# Tuning a minibinder, side chain by side chain

The target is a bacterial MmcQ/YjbR family DNA-binding protein.

Target sequence: MARAGRCRCRPGRVQAGCRVSARGSPPLDRALVNLSTARRLALSLPDVTEEDHHGRPSFRVRGRIFATVPDQEHLNIFIEPMDVDGVVRLDPDVFAPVMWGQEVKGVRVHLPRASSVMVRDLLTAAWRRKAPKRGR

Starting binder sequence: SVEIIDRQMRRAAAEVKSMMRSKEYGKAAHFLDFMFKILLREAARAAELRERYEELEALREEVRRAQ

Predicted complex (target, then binder):
């Protein structure tokens, strides 16, 4: 390992002259989204809170819900209904419509197959729909 | 992740072409604006996606001219 002076160990840890990939295996093979990452992305938006919704997490801006977590591998994101069909057609293995009754309300994202960039951008779009128009 | 985005960009192009065949130019323009906001903020930096990016940009211009 090329550790000549560029040690990637955590500071303050051991030593041994440095590390090799002291962090052995990466947590995942790819920088893919898990629920913890999705939660962090949602909470990075202004004025967002996480609140319980029937035993599952929800993300709200000023009380208005823009995303929910139906299970450990999925995120519902309430983007403009007219955009949902297009998003689903981009990748049906990742995206499916969310229905409330017979109305399309958003897109369900299969997190292990999604990219963090797309999840962040979909969350931003949904947040913008529900955020106060001015400030906040 | 690049493979996922590449597939999504190819499907986006196919959807736009379908909307153009149906003369739904406003719908195609709206769809492309959404896709550029979602897919292409980061994808423009990946060399592996350059050809797809150029294809979508060309379609966006074509839609604009058809409007």
């Amino acid at each position: 390992m090329a550790r000549a002076g560029r040690c990637r160990c955590r500071p303050g840890r051991v030593q041994a002259g440095c590390r090799v990939s002291a962090r052995g295996s990466p947590p995942l093979d790819r920088a893919l989204v898990n629920l913890s990452t999705a939660r962090r992305l949602a909470l990075s938006l202004p004025d967002v809170t996480e609140e319980d919704h029937h035993g599952r997490p929800s993300f709200r801006v000023r009380g208005r819900i823009f995303a929910t977590v139906p299970d450990q591998e999925h995120l519902n994101i309430f983007i403009e209904p007219m955009d949902v069909d297009g998003v689903v057609r981009l990748d049906p293995d990742v995206f499916a419509p969310v229905m409330w009754g017979q109305e399309v309300k958003g897109v369900r994202v299969h997190l292990p197959r999604a990219s963090s960039v797309m999840v962040r951008d979909l969350l931003t779009a949904a947040w913008r729909r529900k955020a106060p128009k001015r400030g906040r | 992740s690049v493979e996922i985005i590449d597939r999504q960009m190819r499907r986006a192009a196919a959807e736009v072409k379908s909307m153009m065949r149906s003369k739904e130019y406003g719908k195609a323009a709206h769809f492309l604006d959404f896709m550029f906001k979602i897919l292409l903020r980061e994808a423009a930096r990946a060399a592996e996606l350059r050809e797809r990016y150029e294809e979508l940009e060309a379609l966006r211009e074509e839609v604009r001219r058809a409007q």

All structures and outcomes here come from a prediction model rather than from measurement, and real binding may differ.

## Step 1. What do isoleucine in place of His30 and asparagine in place of Lys37 do to the binder?

Prediction: The variant scores below the starting design, which remains the reference, meaning the best design so far.

In the binder's second helix, His30 rests against target Met82 and hydrogen bonds to target Asp83, while Lys37 has no stable partner on the target. The variant cannot be placed on the target with confidence. Isoleucine's side chain cannot form that hydrogen bond, a plausible cause, though either change could be responsible.

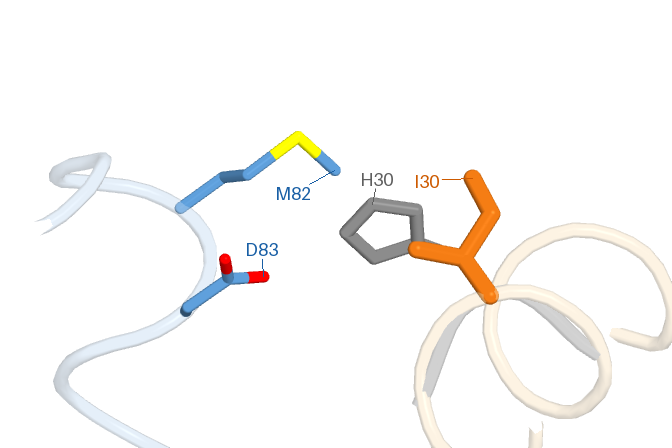
Isoleucine (orange) in place of binder His30 (gray), overlaid on the reference pose, with target Met82 and Asp83 (blue). Each close-up shows one of several predicted models, with close polar atoms joined by dashes; only those that persist from model to model count as bonds in the text.

## Step 2. How does the binder fare with histidine in place of Phe34?

Prediction: Predicted affinity falls, and the change is dropped.

Phe34, a turn beyond His30, lies against target Asp83 and Val87. With histidine, no reliable binding arrangement emerges. Histidine keeps a flat ring but is smaller and more polar, so it probably covers the valine's nonpolar surface less well.

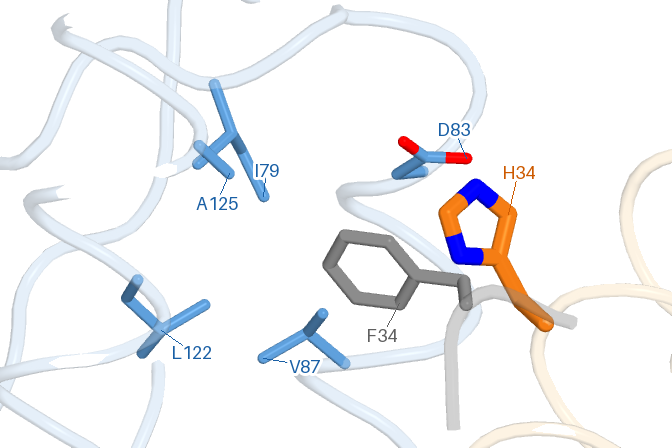
Histidine in place of binder Phe34, overlaid on the reference pose, with target Ile79, Asp83, Val87, Leu122 and Ala125.

## Step 3. What about serine in place of Phe34?

Prediction: This variant is a poorer predicted binder than the reference, so Phe34 stays.

Its position on the target is uncertain, but a short, polar serine could hardly span target Asp83 and Val87 as phenylalanine does. Together with the histidine result, this suggests that the site favors hydrophobic bulk.

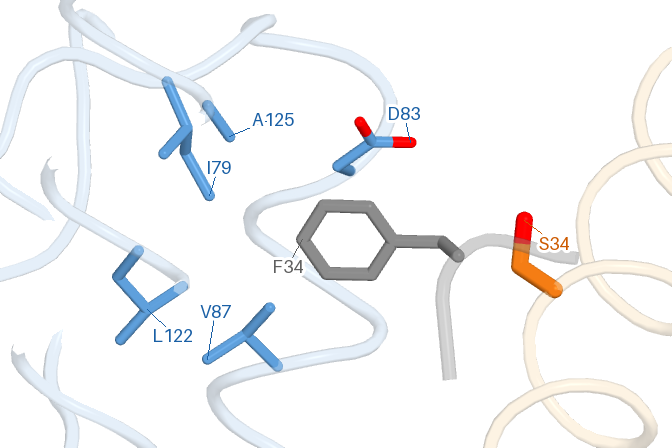
Serine in place of binder Phe34, overlaid on the reference pose, with target Ile79, Asp83, Val87, Leu122 and Ala125.

## Step 4. What happens with phenylalanine in place of Ile4?

Prediction: The change is expected to reduce affinity and is not kept.

Ile4, early in the binder's first helix, only grazes target Arg113. The variant yields no dependable model of the complex. A rigid ring may fit poorly here, but so faint an original contact does not explain the loss.

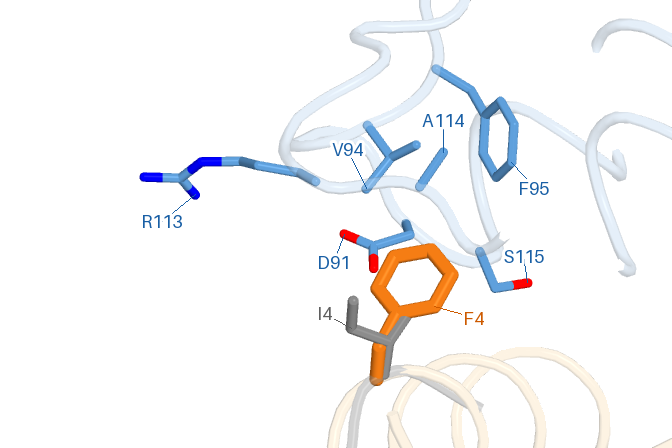
Phenylalanine in place of binder Ile4, overlaid on the reference pose, with target residues including Phe95, Arg113 and Ser115.

## Step 5. What comes of glutamine in place of Ile4 and isoleucine in place of Phe31?

Prediction: This design is predicted to bind more weakly, and the reference stands.

While binder Ile4 just brushes target Arg113, Phe31 in the second helix sits against target Gly86 and Leu90. Glycine has no side chain, leaving a surface that a flat ring can cover and a branched isoleucine may not. The new contacts are uncertain, however, and the two changes cannot be separated.

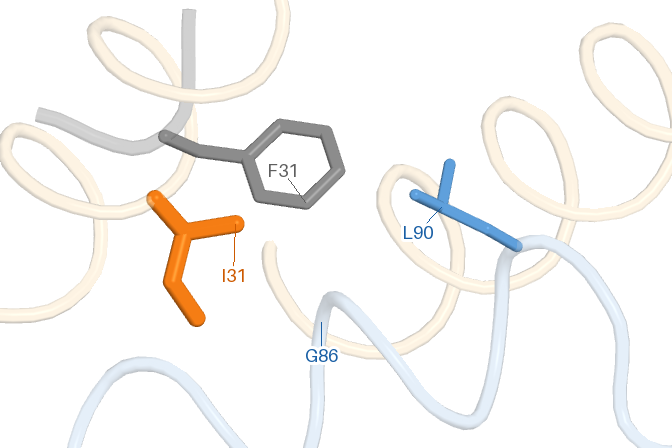
Isoleucine in place of binder Phe31, overlaid on the reference pose, with target Gly86 and Leu90.

## Step 6. What is the effect of leucine in place of Ser1?

Prediction: The variant scores about level with the reference and is not adopted.

Ser1, in the loop at the binder's tip, makes only glancing contact with target Ser115. The leucine variant has no trustworthy placement, so whether the larger side chain finds a partner is unclear.

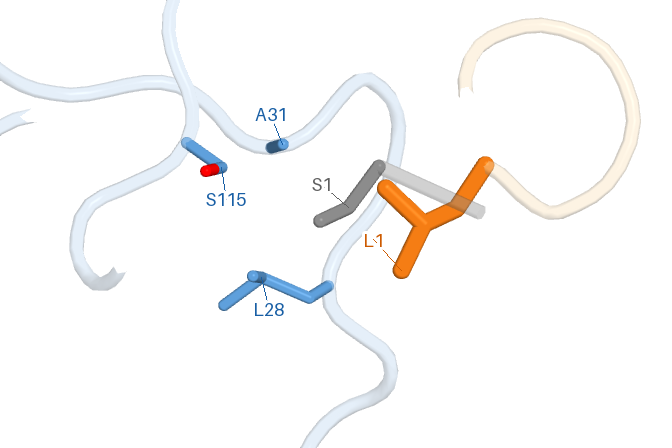
Leucine in place of binder Ser1, with target Leu28, Ala31 and Ser115.

## Step 7. How does phenylalanine in place of Leu39 compare?

Prediction: Predicted affinity is essentially unchanged, so Leu39 remains.

Both side chains reach from the binder's second helix to target Met118, apparently trading one hydrophobic contact for a similar one. Elsewhere, binder Lys27 comes near target Arg89, bringing positive charges together with no evident net cost.

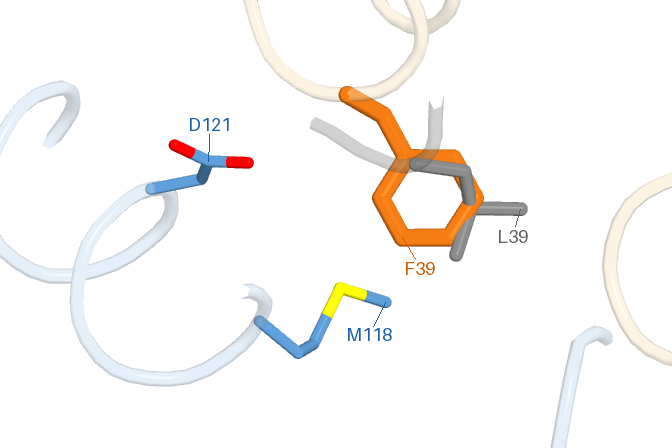
Phenylalanine in place of binder Leu39, with target Met118 and Asp121.

## Step 8. What does valine in place of His30 do?

Prediction: Modelled affinity falls, and histidine is retained.

This time His30 changes alone, and the complex cannot be modelled with confidence. Valine cannot reproduce the hydrogen bond to target Asp83, may be too short to reach target Met82, and is a modest helix former. The same reasoning could partly apply to isoleucine in step 1.

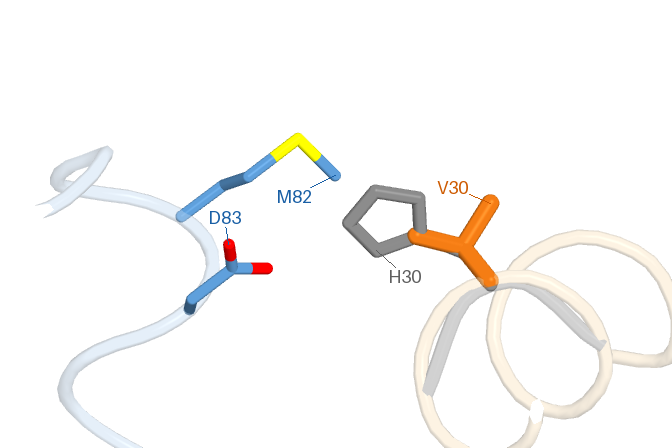
Valine in place of binder His30, overlaid on the reference pose, with target Met82 and Asp83.

## Step 9. And leucine in place of Phe31?

Prediction: The variant scores below the reference and is set aside.

Leucine is hydrophobic and comfortable in a helix, yet no convincing bound arrangement appears. Hydrophobicity alone therefore seems insufficient: the surface at target Gly86 and Leu90 may prefer the breadth of an aromatic ring.

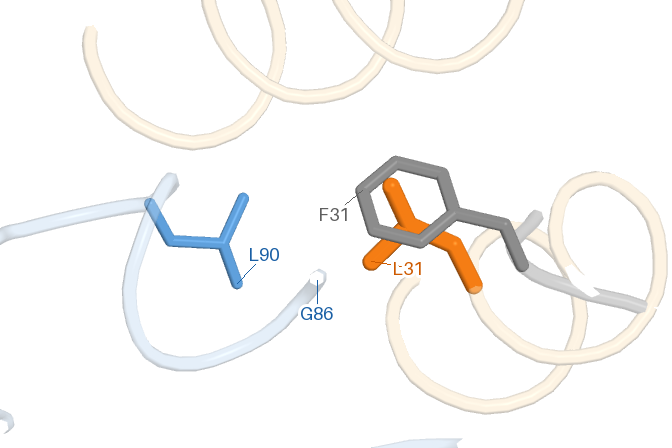
Leucine in place of binder Phe31, with target Gly86 and Leu90.

## Step 10. What follows from glutamate in place of Gln8 and methionine in place of Arg11?

Prediction: Together they are expected to reduce affinity, and neither is kept.

Both sit in the binder's first helix. Gln8 skims target Leu90, Asp91, Phe95 and Met118, while Arg11 lies along that leucine and hydrogen bonds to its backbone. The variant's contacts are unresolved. Glutamate could repel target Asp91, and methionine cannot donate the hydrogen bond, so either might contribute.

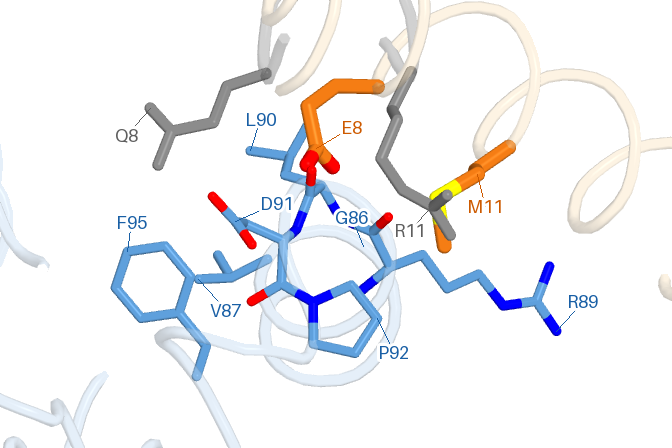
Glutamate in place of binder Gln8 and methionine in place of Arg11, overlaid on the reference pose, with target residues including Leu90, Asp91 and Phe95.

## Step 11. What about tyrosine in place of Gln8?

Prediction: Predicted affinity rises sharply, and this variant becomes the reference.

Where glutamine only skims the surface, tyrosine settles against target Leu90, Asp91, Phe95 and Met118, and hydrogen bonds to Asp91. Its dual character probably explains the gain: the ring suits the hydrophobic residues, while the hydroxyl offers the aspartate a polar partner.

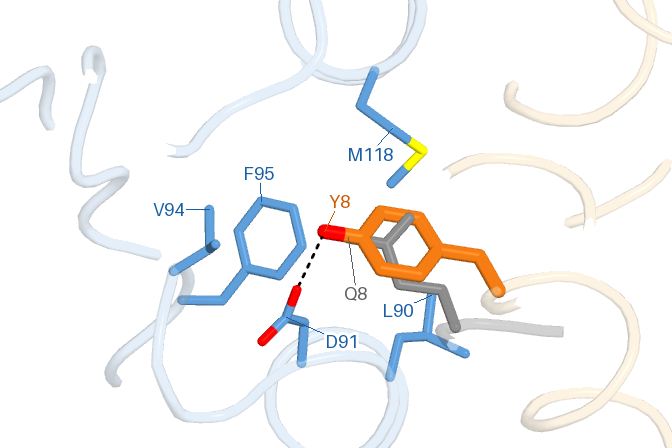
Tyrosine in place of binder Gln8, with target Leu90, Asp91, Val94, Phe95 and Met118.

## Step 12. How does the binder respond to arginine in place of Ser18?

Prediction: It is predicted to bind more tightly, so Arg18 joins Tyr8 in the reference.

Ser18, in the first helix, has no lasting target contact. Arginine lies near target Arg89, a like-charge pairing that cannot explain the gain, and binder Glu15 similarly approaches target Asp85. However, binder Phe31 gains contact with target Asp83, and binder Phe34 with target Ala125, so the benefit may come indirectly from how the second helix sits.

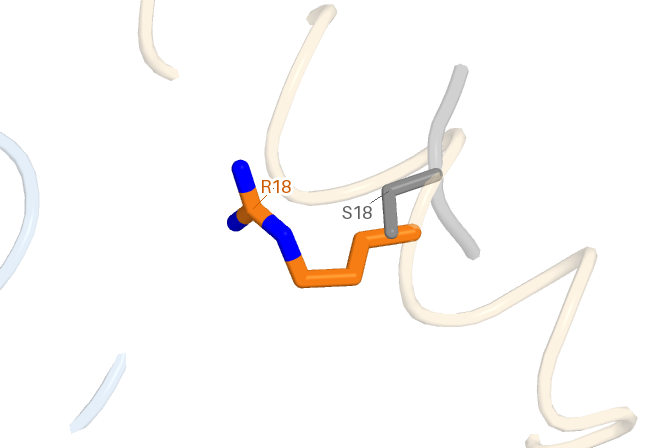
Arginine in place of binder Ser18, with no target residue near enough to show.

## Step 13. What do glutamine in place of Lys37 and proline in place of Ala47 do?

Prediction: The result is a better predicted binder, and both changes enter the reference.

Position 37 is in the binder's second helix and position 47 in its third. Neither engages the target steadily before or after, so contacts do not explain the result. Removing a charge or restricting the backbone with proline might adjust the binder's fold, but neither change can be credited alone.

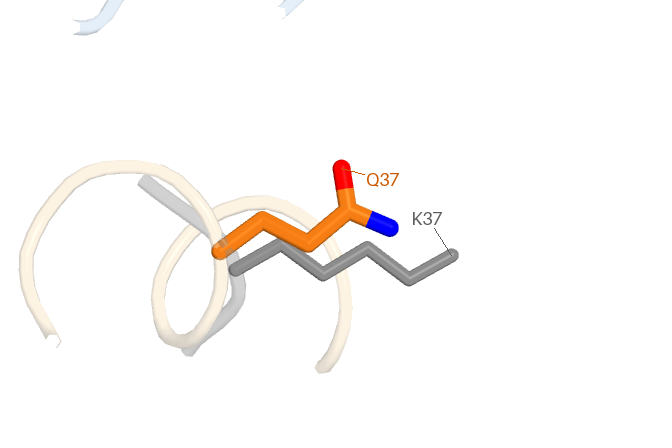
Glutamine in place of binder Lys37, with no target residue close enough to draw.

## Step 14. What happens with arginine in place of Lys17 and alanine in place of Ser22?

Prediction: Computed affinity holds roughly steady, and the reference is unchanged.

These positions in the binder's first helix make no consistent target contact in either design. One change preserves a positive charge and the other keeps a side chain small, which fits a neutral result.

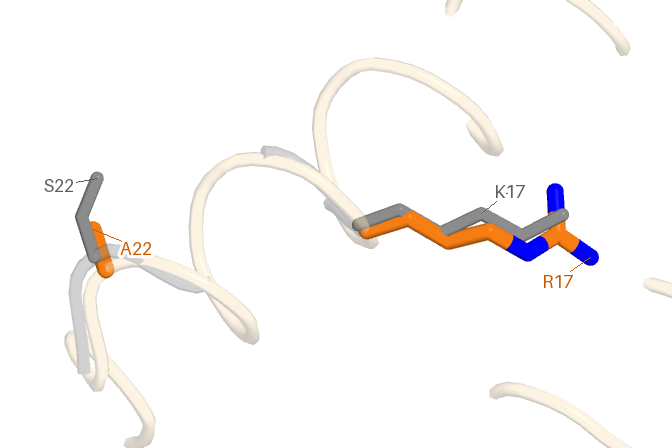
Arginine in place of binder Lys17 and alanine in place of Ser22, with no target residue in drawing range.

## Step 15. What about methionine in place of Ser1 with arginine in place of Lys17?

Prediction: The pair scores about the same as the reference and is not carried forward.

In the current reference, binder Ser1 forms a backbone-to-backbone hydrogen bond with target Asp29. Methionine instead leans on target Val117, while binder position 17 stays unengaged. A polar contact may simply be exchanged for a hydrophobic one of similar worth.

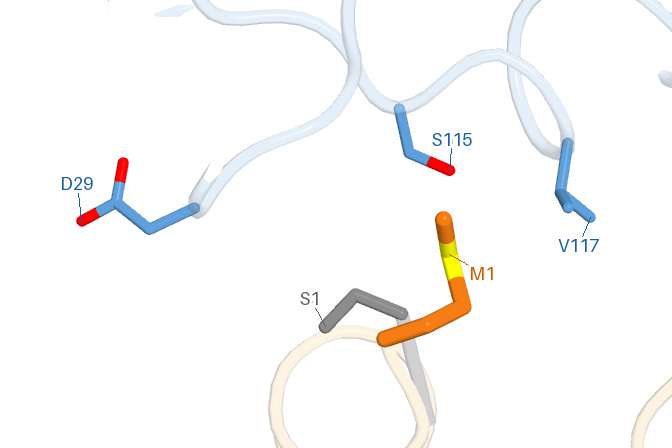
Methionine in place of binder Ser1, with target Asp29, Ser115 and Val117.

## Step 16. What is the effect of tyrosine in place of Arg11 and lysine in place of His30?

Prediction: Predicted affinity falls steeply, and both changes are discarded.

Binder Tyr11 contacts target Arg89 and Leu90 and hydrogen bonds to the former, but arginine's bond to the Leu90 backbone is gone. Binder Lys30 still meets target Met82, yet lacks histidine's contact with target Glu80 and hydrogen bond to Asp83.

The effects spread. Binder Phe31 loses target Asp83 and Gly86, and target Leu122 passes from binder Phe34 to Ile38. Lost hydrogen bonds and looser aromatic packing probably both matter, though neither change can be singled out.

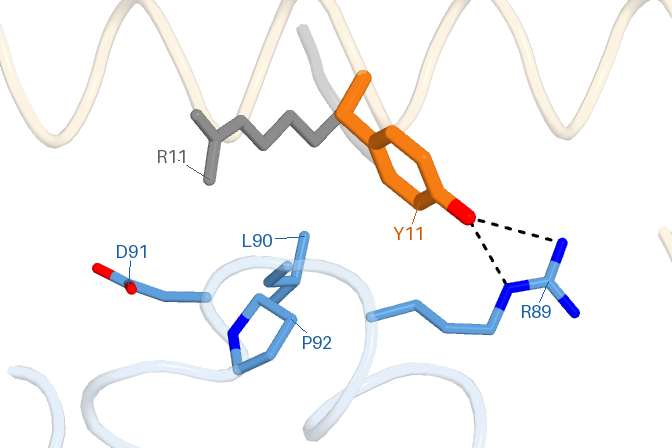
Tyrosine in place of binder Arg11, with target Arg89, Leu90, Asp91 and Pro92.

## Step 17. How does isoleucine in place of Leu39 fare?

Prediction: Expected affinity hardly moves, so leucine stays.

By now binder Leu39 only brushes target Met118. Isoleucine makes no persistent target contact, but its neighbor Ile38 picks up that methionine, perhaps compensating. As in step 7, position 39 seems tolerant of different hydrophobic shapes.

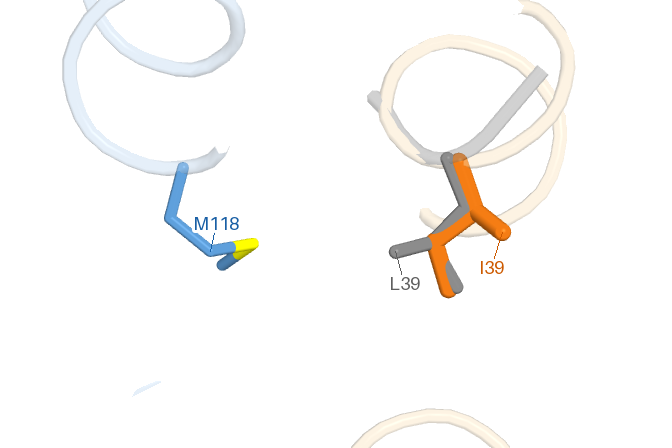
Isoleucine in place of binder Leu39, with target Met118.

## Step 18. What does methionine in place of Phe31 do?

Prediction: The variant is predicted to bind more weakly, and Phe31 is kept.

The ring presses against target Asp83 and Gly86, whereas methionine only grazes target Gly86 and Leu90. Binder His30 also loses target Glu80, although binder Leu39 gains firmer contact with target Met118. A flexible chain appears to be a poor substitute for a flat ring, in line with the other variants at this position.

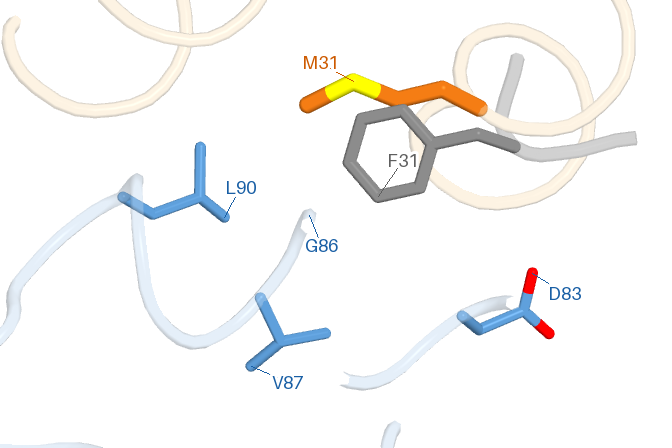
Methionine in place of binder Phe31, with target Asp83, Gly86, Val87 and Leu90.

## The resulting design

The best design overall is the one from step 13, which scores far above the start and has a confidently predicted interface. It carries tyrosine in place of Gln8, arginine in place of Ser18, glutamine in place of Lys37 and proline in place of Ala47.

Final binder sequence: SVEIIDRYMRRAAAEVKRMMRSKEYGKAAHFLDFMFQILLREAARAPELRERYEELEALREEVRRAQ

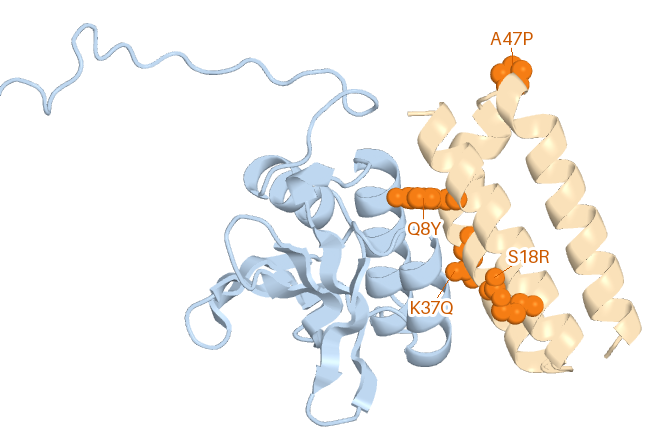
The whole final complex, with the target in pale blue, the binder in pale orange and the side chains that differ from the start as orange spheres.

## What this target wants from a binder

The predictions favor aromatic side chains at binder positions 8, 31 and 34. Tyr8 brings the standout gain, covering target Leu90, Phe95 and Met118 while hydrogen bonding to Asp91. Phe31 lies over target Asp83 and Gly86, and Phe34 meets target Ile79, Asp83, Val87, Leu122 and Ala125.

Around these rings, they favor keeping binder His30, with its hydrogen bond to target Asp83, and probably Arg11, which bonds to the target's Leu90 backbone but is never changed alone. Salt bridges from binder Arg7 to target Asp91 and from binder Glu15 to target Arg89 are present but untested. Binder Arg18 and the Gln37 and Pro47 pair are also favored, for less clear reasons, while positions 1, 17, 22 and 39 tolerate the changes tried.

The predictions argue against nonaromatic side chains at binder position 31, smaller polar ones at 34, branched hydrophobic ones at 30 and phenylalanine at 4. Overall, they favor broad rings on the target's nonpolar surface, with hydrogen bond partners for the aspartates beside it.